Replacements in a nanobody against a Geomonas thioesterase family protein

The target is a thioesterase family protein from Geomonas sp., possibly one domain of it: LSVADMHNAGIIFPVVSIHINYRAPARLDDLLEVETTIVEVRNSAFVAGQRVIRKEDGKLLVEAKVTLACVGEGMKARRLPPELKDLLTSELPTTW

The starting nanobody, numbered sequentially along its chain, is: QVQLQESGGGLVQAGGSLRLSCAVSGSFSRIIIMDWYRQAPGKQRELVASLFRLGYTKYADSVKGRFTITRDNAKNTVYLQMNSLKPEDTAVYYCHALDYDDGEDDEIYDYWGQGTQVTVSS

The predicted pose of the binder on its target:
């Protein structure tokens, strides 16, 4: 199940909220890596964690939690599709 | 419960302008999208403009450059400024909202206004 498949089915994920912490600045020519993890899965939304890391030394530059709601075709309310909910749940950390 | 009340409709000559308002009241948690739809007689209801919580907007191709959706957070009101109106814009315009309730329900609820008539004469 891909982003393109969900888009073709008319499913979009508007942002409900973002909580962001700026830990350190990036410098010119830094190579950056964006890590995305699944933090929480709900009925109609999920929370993704994103971390921006400098590849050279592994320094955490930015971290964020983003809550995304599931909206169906025609801007209609809906719950997460079962296949997506299962996939996101499988991406949760194994320990709390 | 969310209540949506449209106003500002009426009769206008082609080339004219109108501003629709949609006042939001009642009990809501976090409205994530506010939309305007329209339905002309004998046609399907169509999305006209959307305003996302973080400010992103989308427009139907038929109204791009002529219509603008905005909001006033202090008044809990969303506006649709309609310029360069054409007879084809004649329709009942509906306000629509998606409210995300992140409490125990964790559900998205959609709400509709009663509609306001816009008539554009040639």
């Amino acid at each position: 199940l891909s982003v393109a498949d969900m888009h073709n089915a008319g499913i979009i994920f508007p942002v409900v909220s973002i909580h962001i912490n700026y830990r350190a600045p990036a410098r010119l020519d830094d190579l950056l890596e964006v890590e995305t993890t699944i933090v929480e899965v709900r009925n109609s939304a999920f929370v993704a964690g994103q971390r921006v890391i400098r590849k050279e030394d592994g320094k955490l530059l930015v971290e964020a939690k983003v809550t995304l709601a599931c909206v169906g075709e025609g801007m209609k309310a809906r719950r997460l599709p079962p296949e997506l909910k299962d996939l996101l749940t499988s991406e949760l950390p194994t320990t709390w | 419960q969310v209540q949506l009340q449209e106003s500002g409709g009426g009769l206008v000559q082609a080339g004219g302008s109108l501003r629709l308002s949609c006042a939001v009241s009642g009990s809501f948690s976090r409205i994530i999208i506010m939309d305007w739809y329209r339905q002309a007689p004998g046609k399907q209801r169509e999305l006209v403009a959307s305003l996302f919580r973080l400010g992103y907007t989308k427009y139907a191709d038929s109204v791009k450059g002529r219509f603008t959706i905005t909001r006033d957070n202090a008044k809990n009101t969303v506006y649709l400024q309609m310029n360069s109106l054409k007879p084809e814009d004649t329709a009942v315009y509906y306000c629509h909202a998606l409210d995300y309730d992140d409490g125990e329900d964790d559900e998205i609820y959609d709400y509709w206004g009663q509609g306001t008539q816009v008539t554009v004469s040639s």

All structures and binding effects described here are predicted by computation, not measured.

Problem: The starting nanobody is the first template, the best design so far. What does D110T in CDR3 do to it?

Solution: The score is essentially level, so the template stays. Asp110 only grazes the target's Ala77, as does threonine, although binder Leu98 gains contact with target Met75. The charge at this peripheral position seems to matter little.

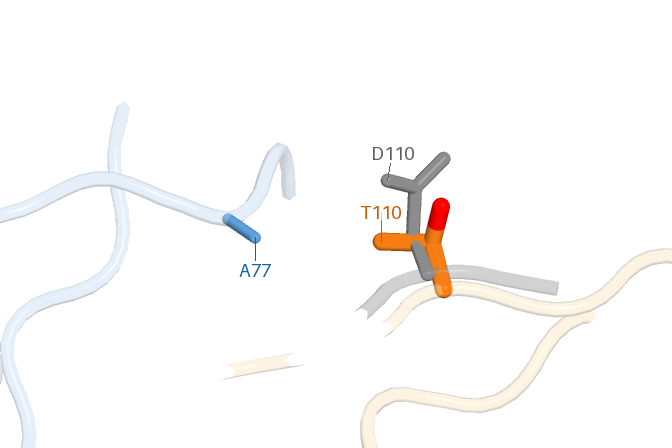
D110T beside target Ala77, with the old side chain in gray, the new one in orange and the target in blue. Each close-up shows one of several predicted models, with close polar atoms joined by dashes; a bond that most other predictions lack is treated as absent in the text.

Problem: How does S50T in CDR2 fare?

Solution: It brings neither a predicted gain nor a loss, and is not kept. Threonine's extra methyl group accompanies closer packing on the target's Met75, which serine merely brushes. However, binder Phe52 loses Met75 and binder Ile33 loses target Pro14, so the changes may cancel.

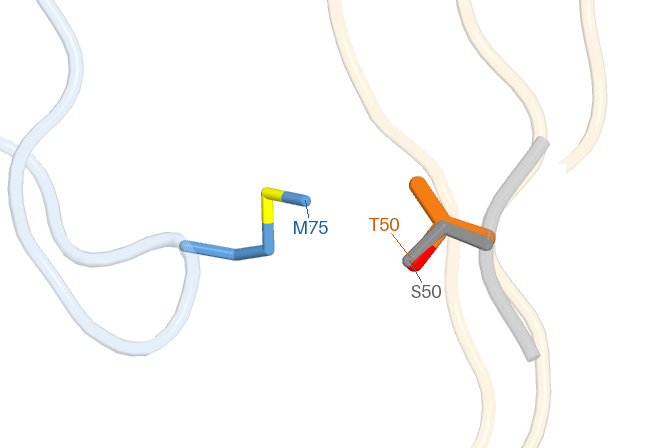
S50T with target Met75.

Problem: What follows from L54R in CDR2?

Solution: This design is inferior by the score and is dropped. Leu54 rests on the target's Val15, whereas the arginine version cannot be placed reliably on the target. A charged side chain probably suits this nonpolar spot poorly, but there are no dependable new contacts to inspect.

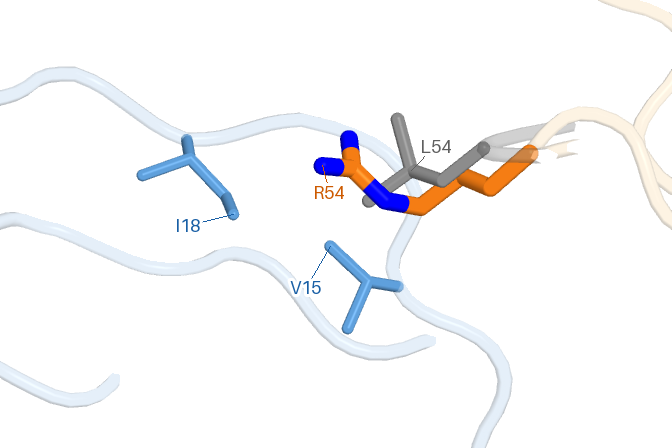
L54R with target Val15 and Ile18.

Problem: Does D106E in CDR3 make a difference?

Solution: The prediction hardly moves, and the template is unchanged. Asp106 lies against the target's Arg42 and Asn43 and hydrogen bonds with Asn43 and Ser44. The longer glutamate reaches the backbone of target Asn43, Ser44 and Ala45, but these additional hydrogen bonds bring no evident advantage.

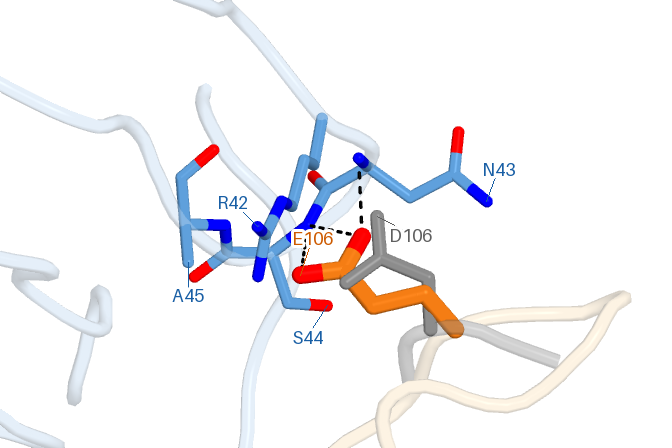
D106E with target Arg42, Asn43, Ser44 and Ala45.

Problem: What is the effect of D35S in CDR1?

Solution: The result is a predicted gain, and this design becomes the template. Asp35 presses against the target's Met75, while the smaller serine scarcely reaches it. Removing a charge from beside a nonpolar side chain plausibly helps. Elsewhere, binder Asp102 gains a salt bridge with target Arg42 and binder Asp110 a hydrogen bond to the backbone of target Ala77, while binder Arg30 leaves target Val16.

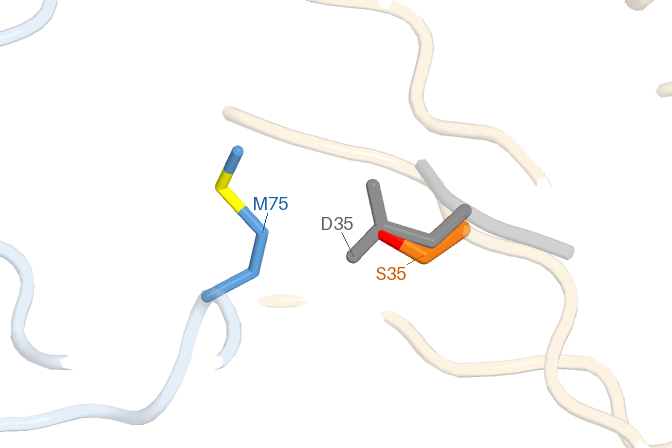
D35S with target Met75.

Problem: How does the CDR3 pair D102E/D110T compare with the template?

Solution: The pair is superior by the score, and both replacements are carried forward. Glu102 keeps the salt bridge with the target's Arg42, and its longer side chain also meets target Val16 and Thr67 and hydrogen bonds with Ser17 and Thr67. Thr110 gives up the bond to target Ala77. D110T alone was neutral earlier, which points toward Glu102, but that was on another template and the credit remains uncertain.

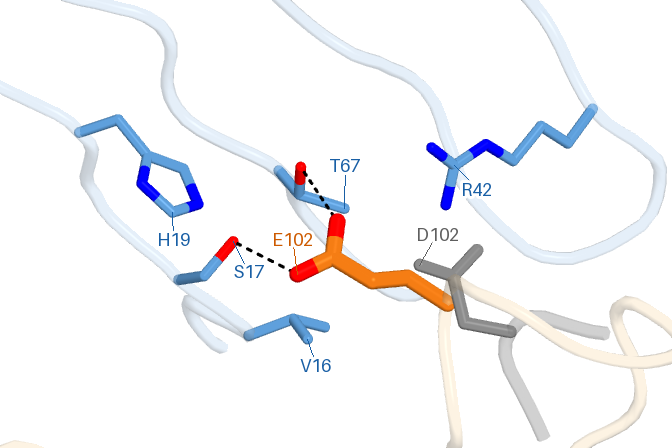
D102E with target Val16, Ser17, His19, Arg42 and Thr67.

Problem: What happens with I33M in CDR1?

Solution: A predicted loss results, so isoleucine stays. Ile33 touches the target's Pro14, Val71 and Met75 together, while methionine retains only Met75. Both are nonpolar, so the branched shape of isoleucine probably fits this patch more closely than a flexible, unbranched chain.

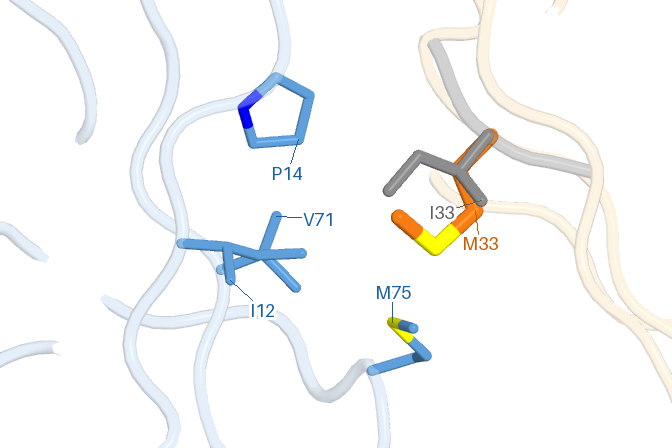
I33M with target Ile12, Pro14, Val71 and Met75.

Problem: Where does R30I in CDR1 leave the design?

Solution: It is superior by the score and supplies the new template. Arg30 has no lasting contact with the target at this stage, whereas isoleucine settles against target Val16, a likely benefit of matching two nonpolar side chains. CDR3 also shifts: binder Asp105, Asp106 and Glu107 gain hydrogen bonds with target Asn43 or Ser44, while Asp106 loses one to Asn43 and binder Glu102 loses its bond to target Ser17.

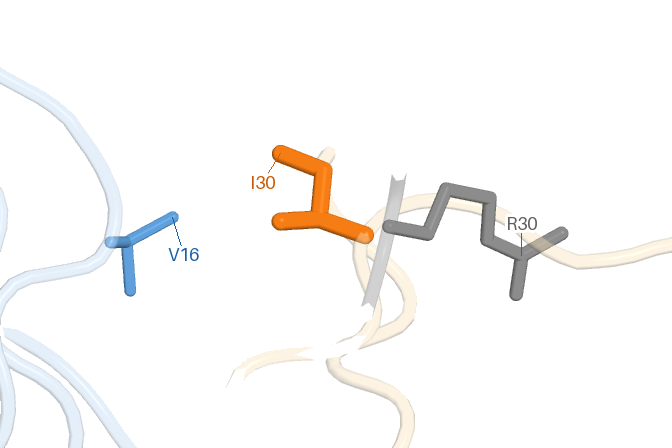
R30I with target Val16.

Problem: What does Y100D in CDR3 do?

Solution: The predicted loss is large, and the replacement is discarded. Tyr100 lies against the target's Val16 and Ala45 and hydrogen bonds with Arg42. With aspartate, no reliable binding arrangement emerges. An acid might seem a natural partner for arginine, but a short charged group presumably cannot replace the ring's nonpolar packing.

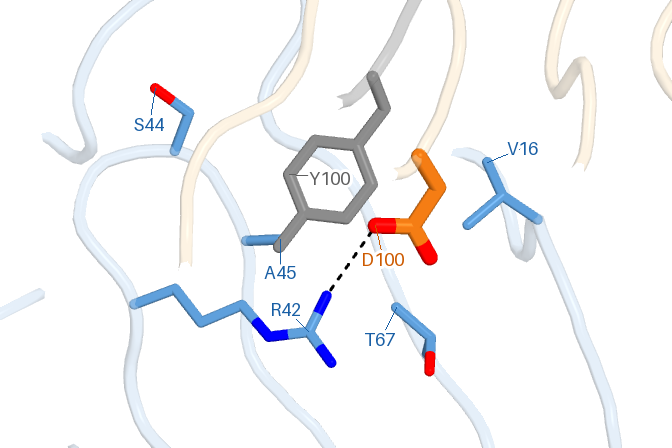
Y100D with target Val16, Arg42, Ser44, Ala45 and Thr67.

Problem: What comes of L98W/Y100G in CDR3?

Solution: This design is far inferior by the score, and neither replacement is kept. In the template, Leu98 contacts the target's Val71 and Met75, and Tyr100 contacts Val16, Arg42 and Ala45. The new complex is too uncertain to read. Tryptophan may crowd one site while glycine empties the other, but their effects cannot be separated.

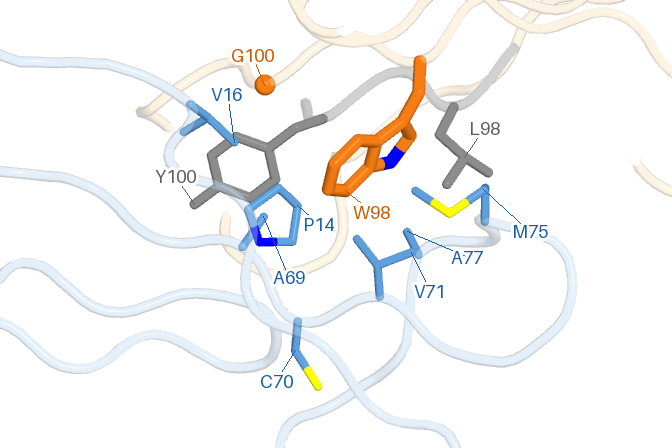
L98W/Y100G with target residues including Pro14, Val16, Val71 and Met75.

Problem: How does T110E in CDR3 affect the prediction?

Solution: The score is about even, and threonine remains. Where Thr110 only skims the target's Ala77, glutamate lies against Lys76 and Ala77 and hydrogen bonds to the Ala77 backbone. As with the earlier exchange here, the position appears tolerant, and closer contact need not mean stronger predicted binding.

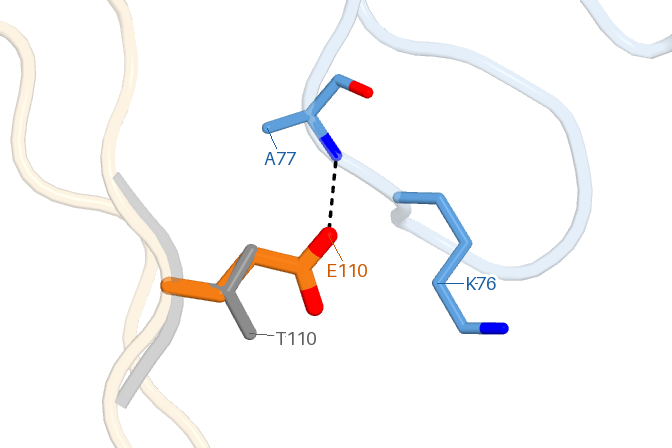
T110E with target Lys76 and Ala77.

Problem: What is the outcome of E102F in CDR3?

Solution: It gives a predicted loss and is set aside. Phenylalanine still lies against the target's Arg42 but cannot form the salt bridge that glutamate makes, and aspartate made before it. Binder Glu107 also loses its hydrogen bond to target Ser44. The likely lesson is that position 102 needs a negative charge more than bulk.

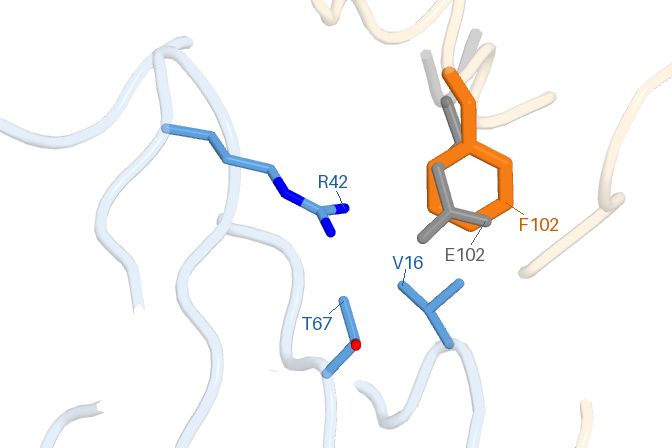
E102F with target Val16, Arg42 and Thr67.

Problem: How does the design respond to D106W in CDR3?

Solution: It is inferior by the score, so Asp106 stays. Aspartate contacts the target's Arg42 and bonds through its backbone to Ser44. Tryptophan keeps a backbone bond and spreads over target Glu40, Arg42, Ala45, Phe46 and Val47. Yet binder Tyr100 loses its hydrogen bond to Arg42, and binder Glu102 its salt bridge. The large ring seems to disrupt interactions worth more than its own.

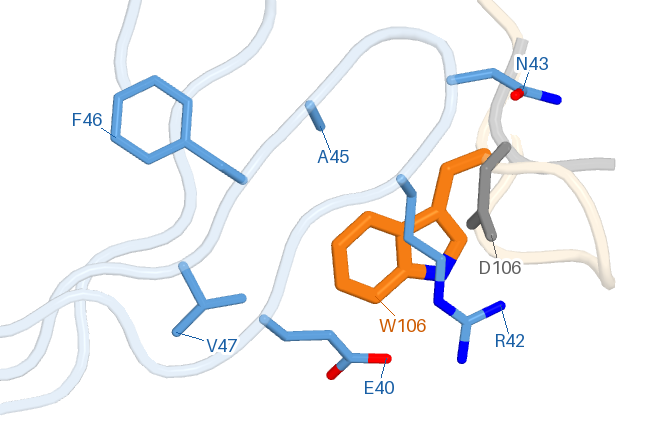
D106W with target Glu40, Arg42, Asn43, Ala45, Phe46 and Val47.

Problem: What does L98R in CDR3 bring?

Solution: It brings a large predicted loss and is not adopted. Arginine keeps leucine's contact with the target's Val71 and hydrogen bonds to the backbone of Gly72, Gly74 and Lys76. However, it loses target Met75, as do binder Ile33, Leu47 and Phe52. The new polar bonds apparently cannot pay for disturbing this nonpolar cluster.

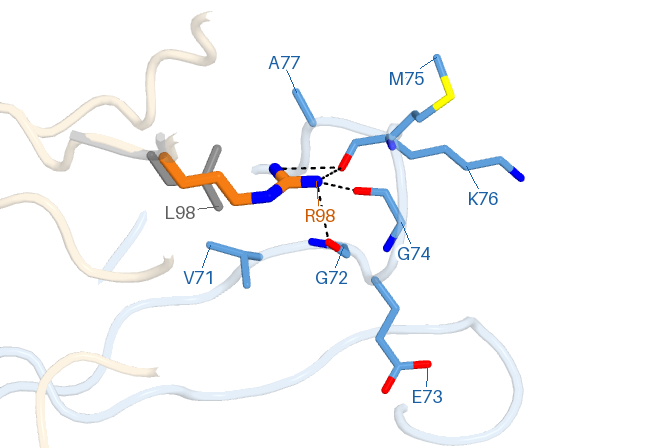
L98R with the target stretch from Val71 to Ala77.

Problem: How does K58M/L98F, in CDR2 and CDR3, compare?

Solution: By the score it is far inferior, and the template stands. Lys58 grazes the target's Met75, while Met58 makes no stable contact. Phe98 keeps target Val71 and Met75 and adds Lys76 and Ala77, but binder Leu47 and Phe52 lose Met75, and binder Tyr37 loses its hydrogen bond to the backbone of target Gly74. Crowding at position 98 would fit the other large side chains tried there, though K58M may contribute.

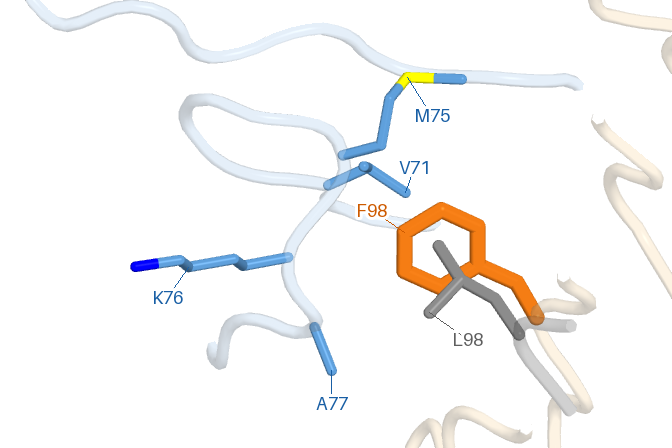
L98F with target Val71, Met75, Lys76 and Ala77.

Problem: What is the result of Y100M in CDR3?

Solution: The prediction is a loss, so tyrosine is retained. Methionine keeps the contact with the target's Val16 but gives up both Ala45 and the hydrogen bond to Arg42. The loss is smaller than with aspartate, suggesting that nonpolar packing does part of tyrosine's job and that its ring and hydroxyl do the rest.

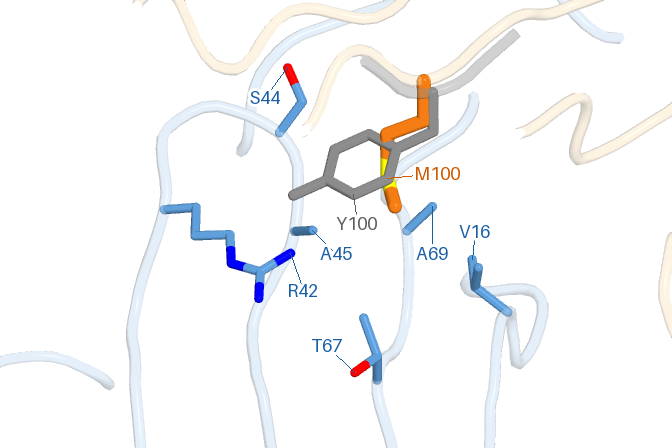
Y100M with target residues including Val16, Arg42 and Ala45.

Problem: What does D106G in CDR3 change?

Solution: There is no appreciable predicted gain or loss, and the template stays. Glycine gives up aspartate's packing on the target's Arg42 but preserves the backbone-to-backbone hydrogen bond with Ser44. Since glutamate was also neutral and tryptophan inferior, this position seems to work mainly through its backbone, provided the side chain leaves its neighbors undisturbed.

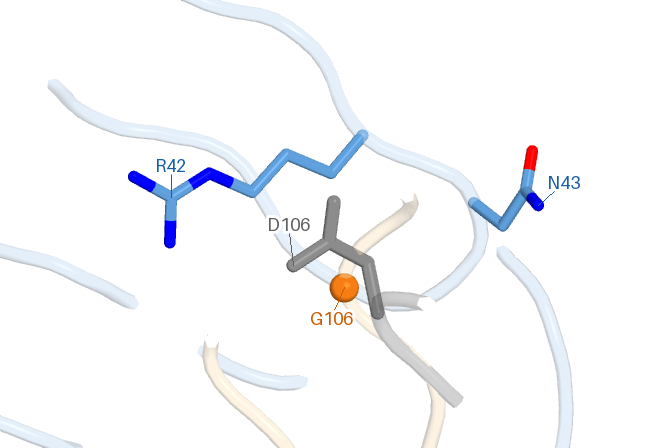
D106G with target Arg42 and Asn43.

The best design overall carries R30I/D35S/D102E/D110T. It is far superior to the starting nanobody by the score, and its interface is predicted with confidence. Its sequence is: QVQLQESGGGLVQAGGSLRLSCAVSGSFSIIIIMSWYRQAPGKQRELVASLFRLGYTKYADSVKGRFTITRDNAKNTVYLQMNSLKPEDTAVYYCHALDYDEGEDDEIYTYWGQGTQVTVSS

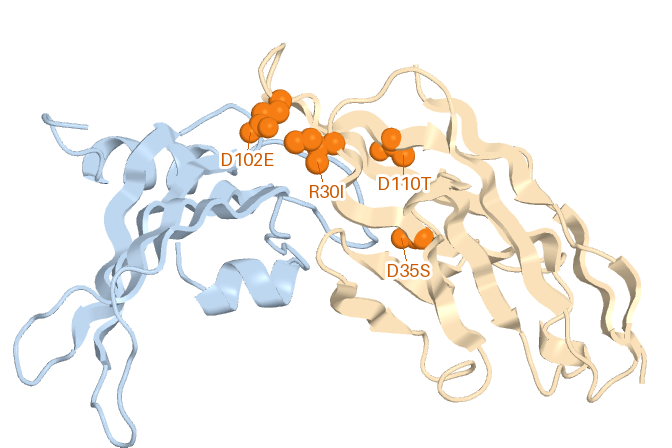
The final complex, with the target in pale blue, the binder in pale orange and the side chains that differ from the start as orange spheres.

The predictions favor well-fitting nonpolar side chains on two patches of this target. Around target Val15 and Val16, these are binder Ile30, Ile32 and Leu54, with Tyr100 supplying both a ring and a hydrogen bond to target Arg42. Around target Pro14, Val71 and Met75, they are binder Ile33, Leu47, Phe52 and Leu98, with a small, uncharged serine at position 35.

On the polar side, the predictions favor an acid at binder position 102 for target Arg42. The modelled interface also pairs binder Glu107 with target Arg79, the backbone of binder residue 106 with target Ser44, and binder Tyr37 and Arg53 with the backbone of target Gly74 and Val16, respectively. Binder positions 50 and 110 tolerate the replacements tried.

The predictions argue against charge at binder positions 54, 98 and 100, methionine at 33 or 100, a bulky ring at 106 and probably anything larger than leucine at 98. Added contacts appear to be a poor trade when they cost the packing around target Met75 or the bonds to target Arg42.